Student: A phenylalanine juts from a helix at this site, with charged residues nearby. The target is an ArsR/SmtB family metalloregulator, a transcription factor from an unclassified Microbacterium, and the binder is an antibody Fv, numbered sequentially along each chain.

Target: MTTGMAEVFRALAHEDRLAMLEHLRGARRGQAGVLELAEASDISRFAASHHLGVLRTAGLIVMSKQSHRHLHRVDGTALRAIEDWAYRFDPQENAAHTA

Starting Fv: VH: EVQLVQSGAEVKKPGASVKVSCKASGYTFTRHSMYWVRQAPGQGLEWIGEIDSAKGETNFNEKFKSRATLTVDTSTSTAYLELSSLRSEDTAVYYCARIGRESYWGQGTLVTVSS VL: DIQMTQSPSSLSASVGDRVTITCKASQNVDTIFAWFQQKPGKAPKGLIRSASKLYSGVPSRFSGSGSGTDFTLTISSLQPEDFATYYCQQSYSLPATFGQGTKVEIK

Co-folded model of the target and the binder:
Amino acid sequence: MTTGMAEVFRALAHEDRLAMLEHLRGARRGQAGVLELAEASDISRFAASHHLGVLRTAGLIVMSKQSHRHLHRVDGTALRAIEDWAYRFDPQENAAHTA
Amino acid sequence: EVQLVQSGAEVKKPGASVKVSCKASGYTFTRHSMYWVRQAPGQGLEWIGEIDSAKGETNFNEKFKSRATLTVDTSTSTAYLELSSLRSEDTAVYYCARIGRESYWGQGTLVTVSS
Amino acid sequence: DIQMTQSPSSLSASVGDRVTITCKASQNVDTIFAWFQQKPGKAPKGLIRSASKLYSGVPSRFSGSGSGTDFTLTISSLQPEDFATYYCQQSYSLPATFGQGTKVEIK
């Protein structure tokens, strides 16, 4: 278990943040700015900026600066850690994996 | 049903201040920001600024920043625009709006500045 | 500030006509761009957000296209209720700015 597992789960436990991650999954080039993400969750840009901070601190997204915009993209590293953790509790997947 | 209901028309003298209210209903006030836009008679639309209804953070058009104050009262779901040092060119209809995935506008408040 | 310039300033058209209004931004605004309709004595009404997405309840005869600096609003078959002034708006860069408006009148 990595030291950040609980923080990752807390960051995922919010409907607006889940909607932003879903939007990023479907976005062109896999990235979007704060206004697109605010629209995805039907919230203000101020609330969206806060949520993006929570996701970024948890390691679920990365930000890059392009021109005068900050573009956000999913970082799969934290999600793979959760997937690996969850996989240990699936007897059928464990049996298939070892076979 | 979402509604933005603004305070009534105002007549002011140059140098005075005006405070326009915008009462929101039908949505979670603190999830959205409130925009303020004005329209002088026979003219186009001019953005004044926006305020975060949750924390009161603001962005202003620099043209108005020294004279405009935006506030919110979350207990009454009401946003306020105060404009000071009024001049005749401030005569306009003032609108509040919640714009995002959906677009909702108040009915407008006519502010007339005349000597 | 990003200047938004609409063309034409006014036009006359008949019911059933295809109407095209253009808007040019002085700088790139990506697709952070909207169209509004305003009838006399009324508040503006949102038509299109994100350059091409219709707001709820807006008839499908309205469409928007463009990105960057050049944007177009099209009304495929003008109806009597479409006679209004149309405004473009960018909110990519503060302050948000509007075009000067295009008045659509019945011929």

Tutor: All the structures and outcomes here are predictions, with no measured affinities behind them. Binder residues carry VH or VL, and unprefixed residues are the target's. The phenylalanine is Phe46, which lies against CDR-H2. VH Arg31 reaches Asp16 and the backbone around Asp42, while VL faces Glu39 and Arg69. Each mutant is made from the baseline, the best design so far.

Student: What does VL Tyr92 to Asp do?

Tutor: The modelled interaction gets stronger, so this becomes the baseline. In CDR-L3, the tyrosine only rests against Arg69, whereas aspartate forms a salt bridge with it and hydrogen bonds to His68. VL Asn28 also bonds to Arg69, though VL Asp30 loses its bridge there. An acid seems well suited to this basic loop.

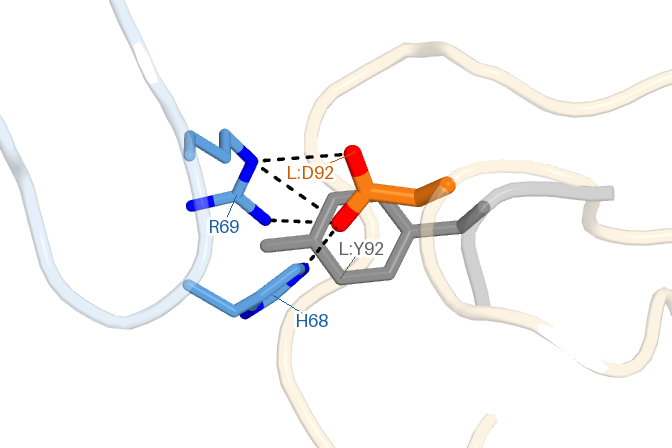
VL Tyr92 to Asp beside His68 and Arg69, with the old side chain gray, the new one orange and target residues blue. The close-ups each come from a single predicted structure, whose polar contacts are dashed; the text follows the consensus of the predictions, so the two can differ.

Student: And VH Glu50 to Pro?

Tutor: The predicted effect is strongly negative. The CDR-H2 glutamate lies against Phe46 and pairs with Arg45, but the mutant cannot be placed reliably. Proline lacks the reach and may distort the backbone.

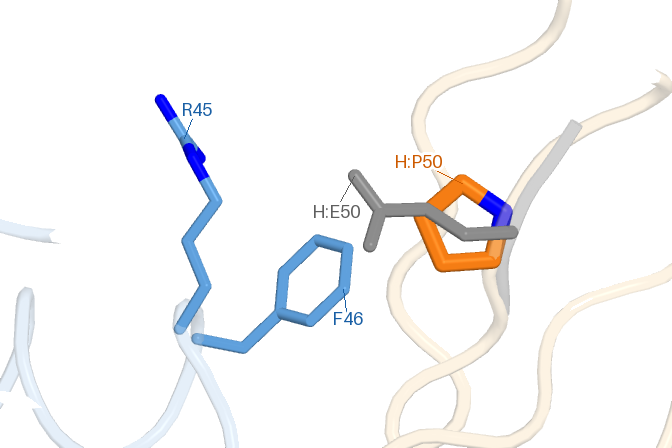
VH Glu50 to Pro near Arg45 and Phe46.

Student: How about VH Arg31 to Leu, His32 to Tyr and Ser33 to Ala together?

Tutor: They are predicted to diminish binding sharply, leaving no trustworthy pose. In the baseline, these CDR-H1 residues bridge to Asp16, bond to the backbone of Ser41, Asp42 and Ser44, and touch Phe46. Leucine has no polar side chain to offer, but the blame cannot be divided.

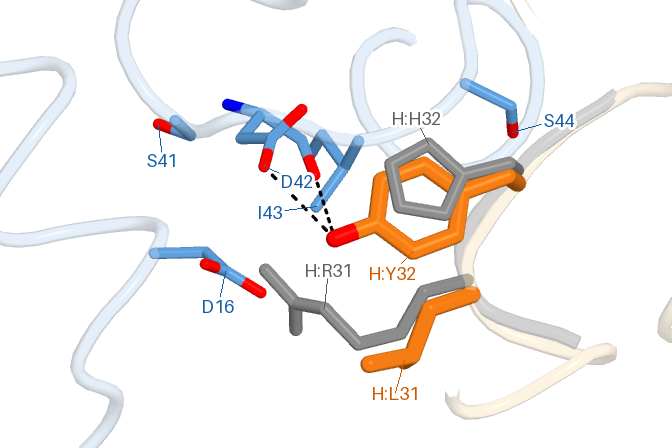
VH Arg31 to Leu and His32 to Tyr near Asp16, Ser41, Asp42 and Ser44.

Student: What of VH Asn59 to His, with VL Arg49 to Met and Ser50 to Thr?

Tutor: That mutant is inferior by the score. VH His59 still lies on Phe46, but the VL swaps give up a salt bridge and a hydrogen bond to Glu39, which they now only graze. Leaving that acid with fewer partners plausibly contributes.

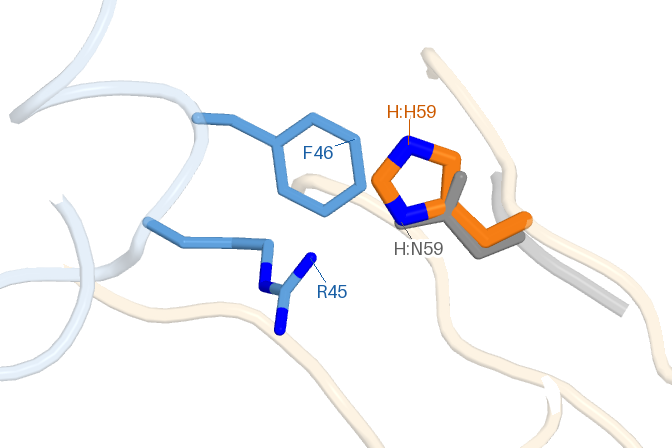
VH Asn59 to His beside Arg45 and Phe46.

Student: Suppose we combine VH Ser33 to Gly, VH Thr58 to Asp and VL Ile32 to Arg?

Tutor: The modelled interaction gets much weaker. VL Arg32 keeps the contact with Leu35 but brings positive charge close to Arg69, a likely repulsion. VH Gly33 loses touch with Phe46, and VH position 58 stays peripheral. Bonds from VH Arg98 to Asp42 and VL Ser50 to Glu39 also go.

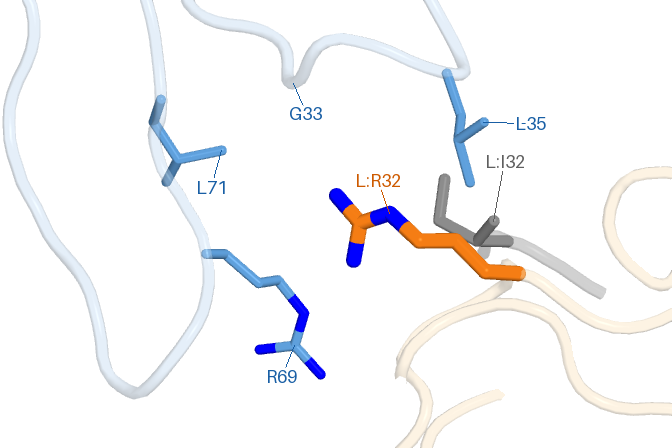
VL Ile32 to Arg near Leu35 and Arg69.

Student: What about VH Arg31 to Lys alone?

Tutor: It is predicted to be deleterious. The backbone bond to Ser44 survives, but the Asp16 bridge and the bonds to the Ser41 and Asp42 backbone vanish. Charge alone seems insufficient, since arginine's flat guanidinium can serve several acceptors in a way lysine cannot copy.

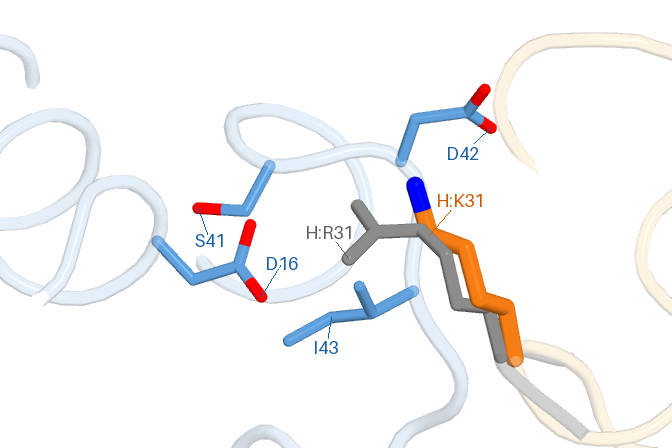
VH Arg31 to Lys near Asp16, Ser41 and Asp42.

Student: And VL Ser91 to Ala?

Tutor: The swap is predicted to be neutral, so the baseline stands. Either small CDR-L3 residue just brushes Leu35 and Arg45, suggesting that the hydroxyl contributes little.

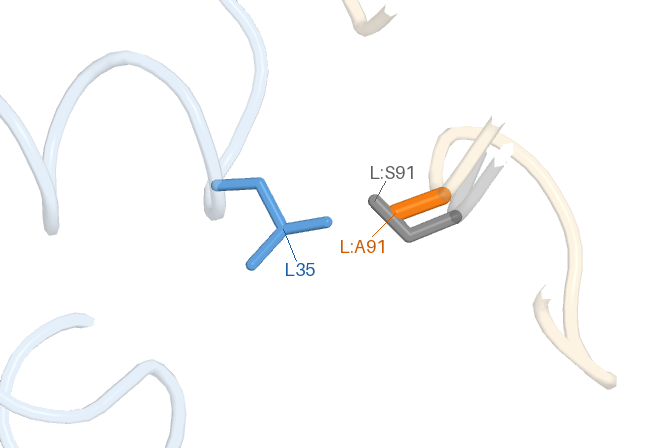
VL Ser91 to Ala beside Leu35.

Student: How does VH Arg101 to His fare with VL Asp30 to Asn and Ile32 to Val?

Tutor: It is far inferior by the score. In CDR-H3, histidine keeps the bond to the Glu39 backbone and trades the one at Ala40 for one at Asp42. VL Val32 meets Glu36 instead of Leu35, and VL Asn30 remains marginal. Bonds from VH Arg31 to Asp42, VL Asn28 to Arg69 and VL Asp92 to His68 are lost, so the cost may be spread widely.

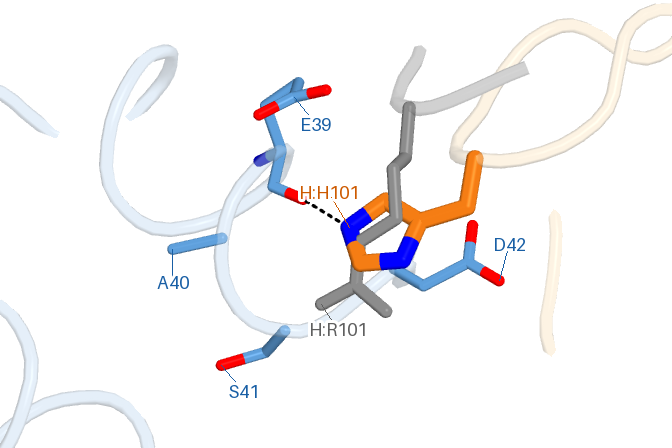
VH Arg101 to His beside Glu39, Ala40 and Asp42.

Student: Take VH Glu50 to Asp, with VL Asn28 to Gly and Ser50 to Pro.

Tutor: The predicted effect is heavily negative. The shorter VH acid loses Arg45 and hardly reaches Phe46. VL Gly28 exchanges bonds to Arg69 for a backbone bond to His68, and VL Pro50 touches Leu35 instead of bonding to Glu39. New bonds elsewhere, to Ser44 and Arg69, apparently cannot compensate.

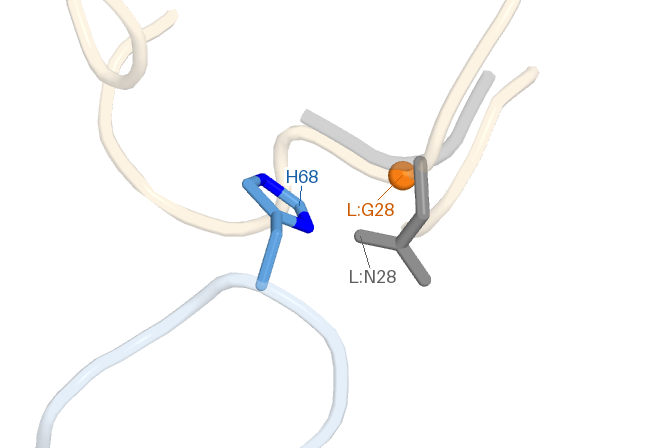
VL Asn28 to Gly near His68, with the old binder laid onto the new pose.

Student: What happens with VH Arg101 to Asn, plus VL Ile32 to Gly and Phe33 to Leu?

Tutor: These are predicted to boost binding, and they join the baseline. VH Asn101 loses the Ala40 bond but keeps the one to the Glu39 backbone and adds one to Asp42, which VH Arg98 no longer bridges. VL Gly32 largely releases Leu35, and VL position 33 has no lasting contact either way. VL Gln27 and Asn28 now bond to His68, the latter leaving Arg69. CDR-L1 may be settling differently, but no single swap can take the credit.

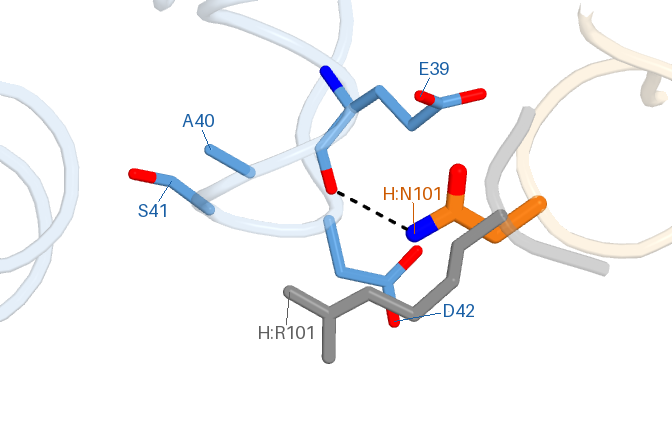
VH Arg101 to Asn beside Glu39, Ala40 and Asp42.

Student: And VH Glu50 to Phe?

Tutor: That is predicted to be highly deleterious. The ring lies against Phe46, Ala47 and His50, but the Arg45 bridge goes and the pose shifts. Although VH Tyr35 gains contacts, VH Arg31 loses its bonds to the backbone of Ser41, Asp42 and Ser44. The bulk seems to be accommodated at their expense.

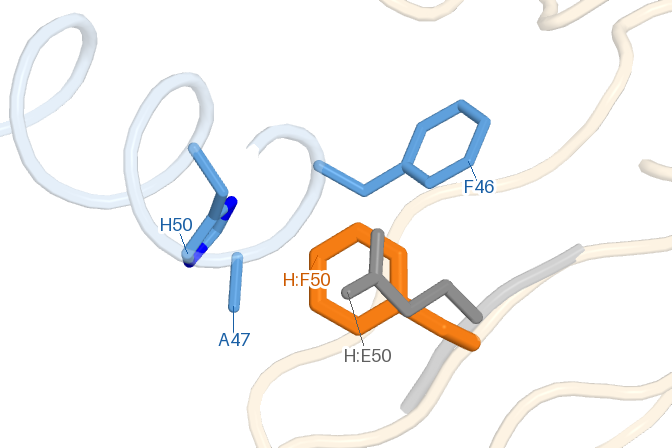
VH Glu50 to Phe near Phe46, Ala47 and His50, with the old binder laid onto the new pose.

Student: What does VL Leu94 to His change?

Tutor: The modelled interaction stays about level, and the baseline keeps leucine. Histidine loosens the contact with Arg45, and VH Glu50 loses its bridge there. New bonds from VH Asp52 to Ser44 and from the VL Asp92 backbone to Arg45 may offset this.

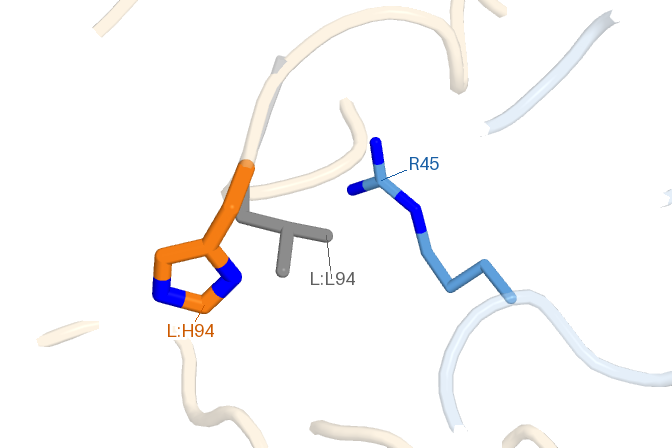
VL Leu94 to His beside Arg45.

Student: How about VH Tyr35 to Met, VH Asn59 to Lys and VL Ser91 to Leu?

Tutor: The predicted effect is positive, giving a new baseline. VL Leu91 keeps a backbone bond to Arg45 and now packs against Leu35, a plausible hydrophobic gain, though it is not tested alone. VH Lys59 stays on Phe46, and VH position 35 has no persistent contact before or after. VH Asp52 gains a bond to Ser44. The VH Glu50 bridge to Arg45 disappears, so that bridge seems dispensable.

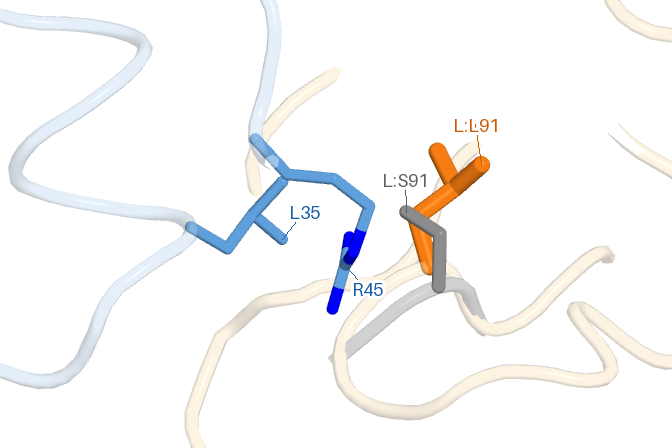
VL Ser91 to Leu beside Leu35 and Arg45.

Student: Consider VH Glu50 to Phe, Arg98 to Lys and Asn101 to Ser.

Tutor: Predicted binding diminishes greatly, and no dependable pose emerges. The phenylalanine is already costly alone, and serine may be too short to copy the asparagine's bonds to Glu39 and Asp42. VH Arg98 only skims Asp42 in this baseline.

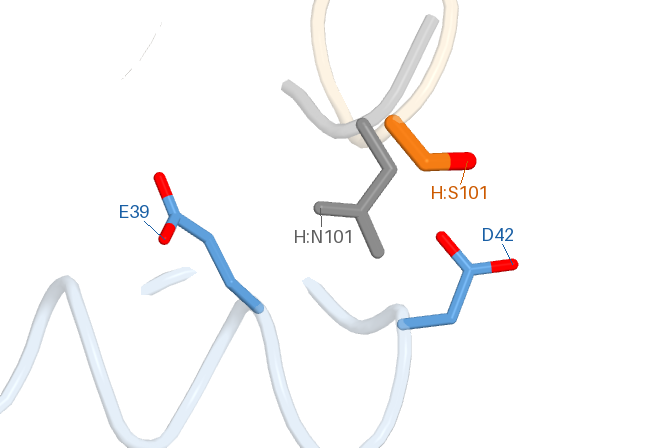
VH Asn101 to Ser near Glu39 and Asp42, with the mutant laid onto the baseline's pose.

Student: What about VH Arg31 to Lys, VH Asp52 to Gln and VL Leu91 to Asp?

Tutor: By the score this is much inferior, with the placement uncertain. The lysine swap is unfavorable by itself. The others alter the residue touching Ser44 and Phe46 and put a charge where leucine meets Leu35, which could add to the cost.

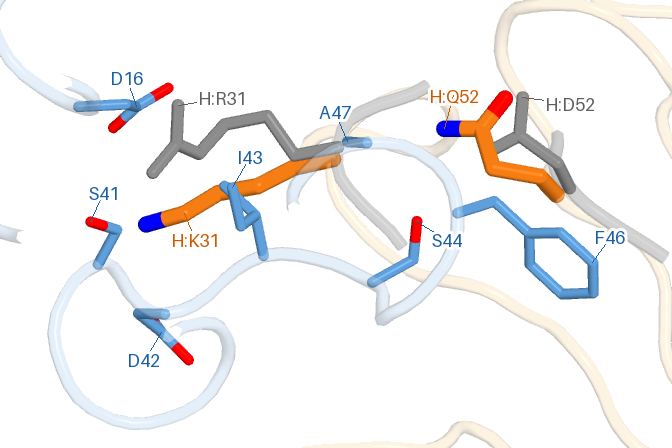
VH Arg31 to Lys and Asp52 to Gln near Asp16, Asp42, Ser44 and Phe46, with the mutant laid onto the baseline's pose.

Student: And VH Arg31 to Ser, His32 to Gln and Asp52 to Trp?

Tutor: The modelled interaction gets weaker. Tryptophan keeps the Ser44 bond and spreads across Phe46, Ala47 and His50, while glutamine bonds to the Asp42 backbone. Serine, however, retains only the backbone bond to Ser44. Losing the arginine's network probably outweighs the added contacts.

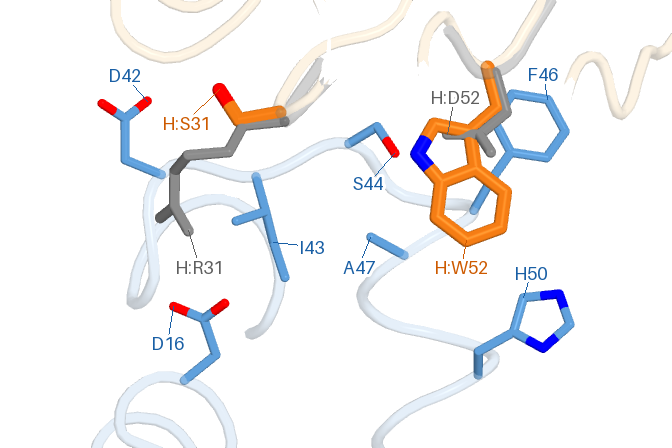
VH Asp52 to Trp and Arg31 to Ser near Asp16, Asp42, Ser44, Phe46 and His50.

Student: What does VL Asp30 to Gln do?

Tutor: Its predicted effect is negative. Glutamine removes a like charge near Glu36 and still touches Arg69, but forfeits the salt bridge. VL Ile2 and Gln27 also lose His68. The attraction to Arg69 appears to be worth the nearby repulsion.

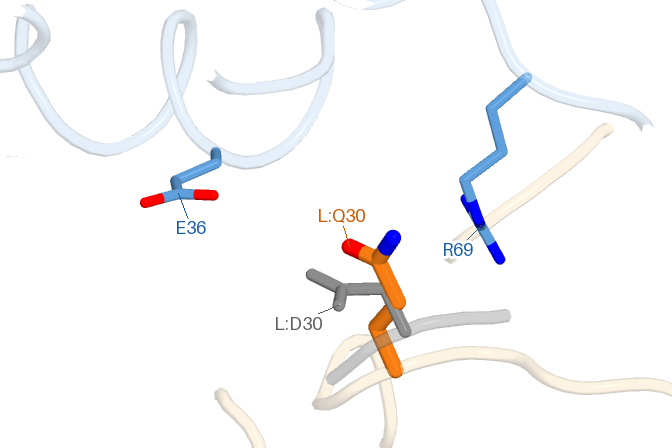
VL Asp30 to Gln near Glu36 and Arg69.

Student: How does VH Asp52 to Asn do with VL Leu91 to Phe and Asp92 to Arg?

Tutor: The combination is predicted to be severely deleterious, and yields no credible pose. Arginine replaces an acid paired with Arg69, making repulsion a likely factor. The other swaps alter residues touching Ser44, Phe46 and Leu35, and their share is unknown.

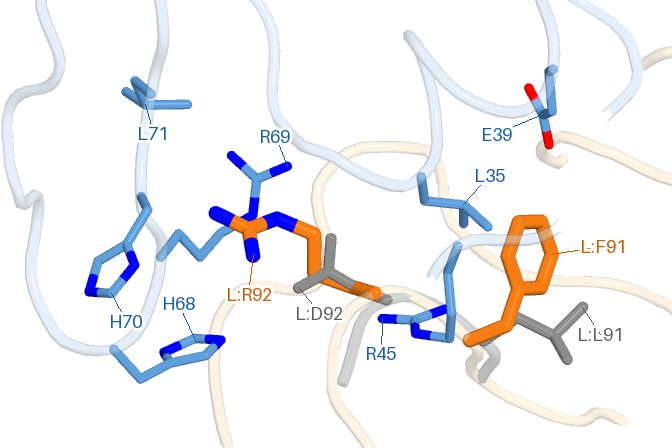
VL Asp92 to Arg and Leu91 to Phe near Leu35, Arg45, His68 and Arg69, with the mutant laid onto the baseline's pose.

Student: Which design comes out best?

Tutor: It carries VH Met35, Lys59 and Asn101 with VL Gly32, Leu33, Leu91 and Asp92. It is far superior to the start by the score, and its interface is modelled with confidence.

Best design: VH: EVQLVQSGAEVKKPGASVKVSCKASGYTFTRHSMMWVRQAPGQGLEWIGEIDSAKGETKFNEKFKSRATLTVDTSTSTAYLELSSLRSEDTAVYYCARIGNESYWGQGTLVTVSS VL: DIQMTQSPSSLSASVGDRVTITCKASQNVDTGLAWFQQKPGKAPKGLIRSASKLYSGVPSRFSGSGSGTDFTLTISSLQPEDFATYYCQQLDSLPATFGQGTKVEIK

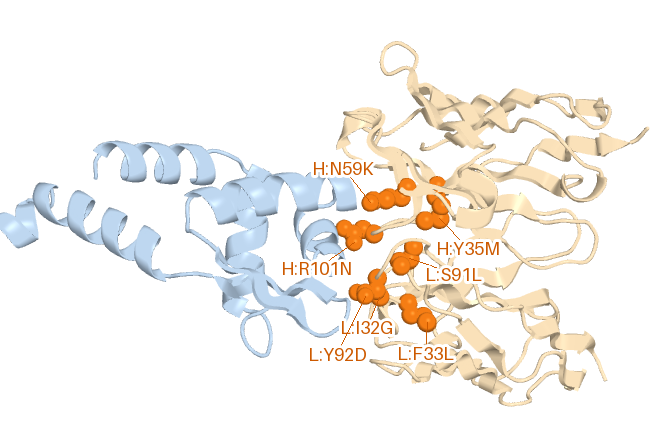
The final complex, with the target pale blue, the binder pale orange and side chains that differ from the start as orange spheres.

Student: So what does this target want from a binder?

Tutor: The predictions favor arginine at VH 31, engaging Asp16 and the backbone around Asp42, and acids at VL 30 and 92 facing Arg69. Around Phe46 they favor glutamate at VH 50, perhaps more for its fit than its salt bridge. Asparagine at VH 101, bonding to Glu39 and Asp42, and leucine at VL 91, against Leu35, also look suitable, though each arrives with other swaps. A hydrogen bond from VL Ser50 to Glu39 seems worth keeping.

They argue against replacing VH Arg31, even with lysine, against proline or phenylalanine at VH 50, and probably against positive charge near Arg69. Extra aromatic contact around Phe46 brings no predicted gain when it comes with the loss of VH Arg31's hydrogen bonds.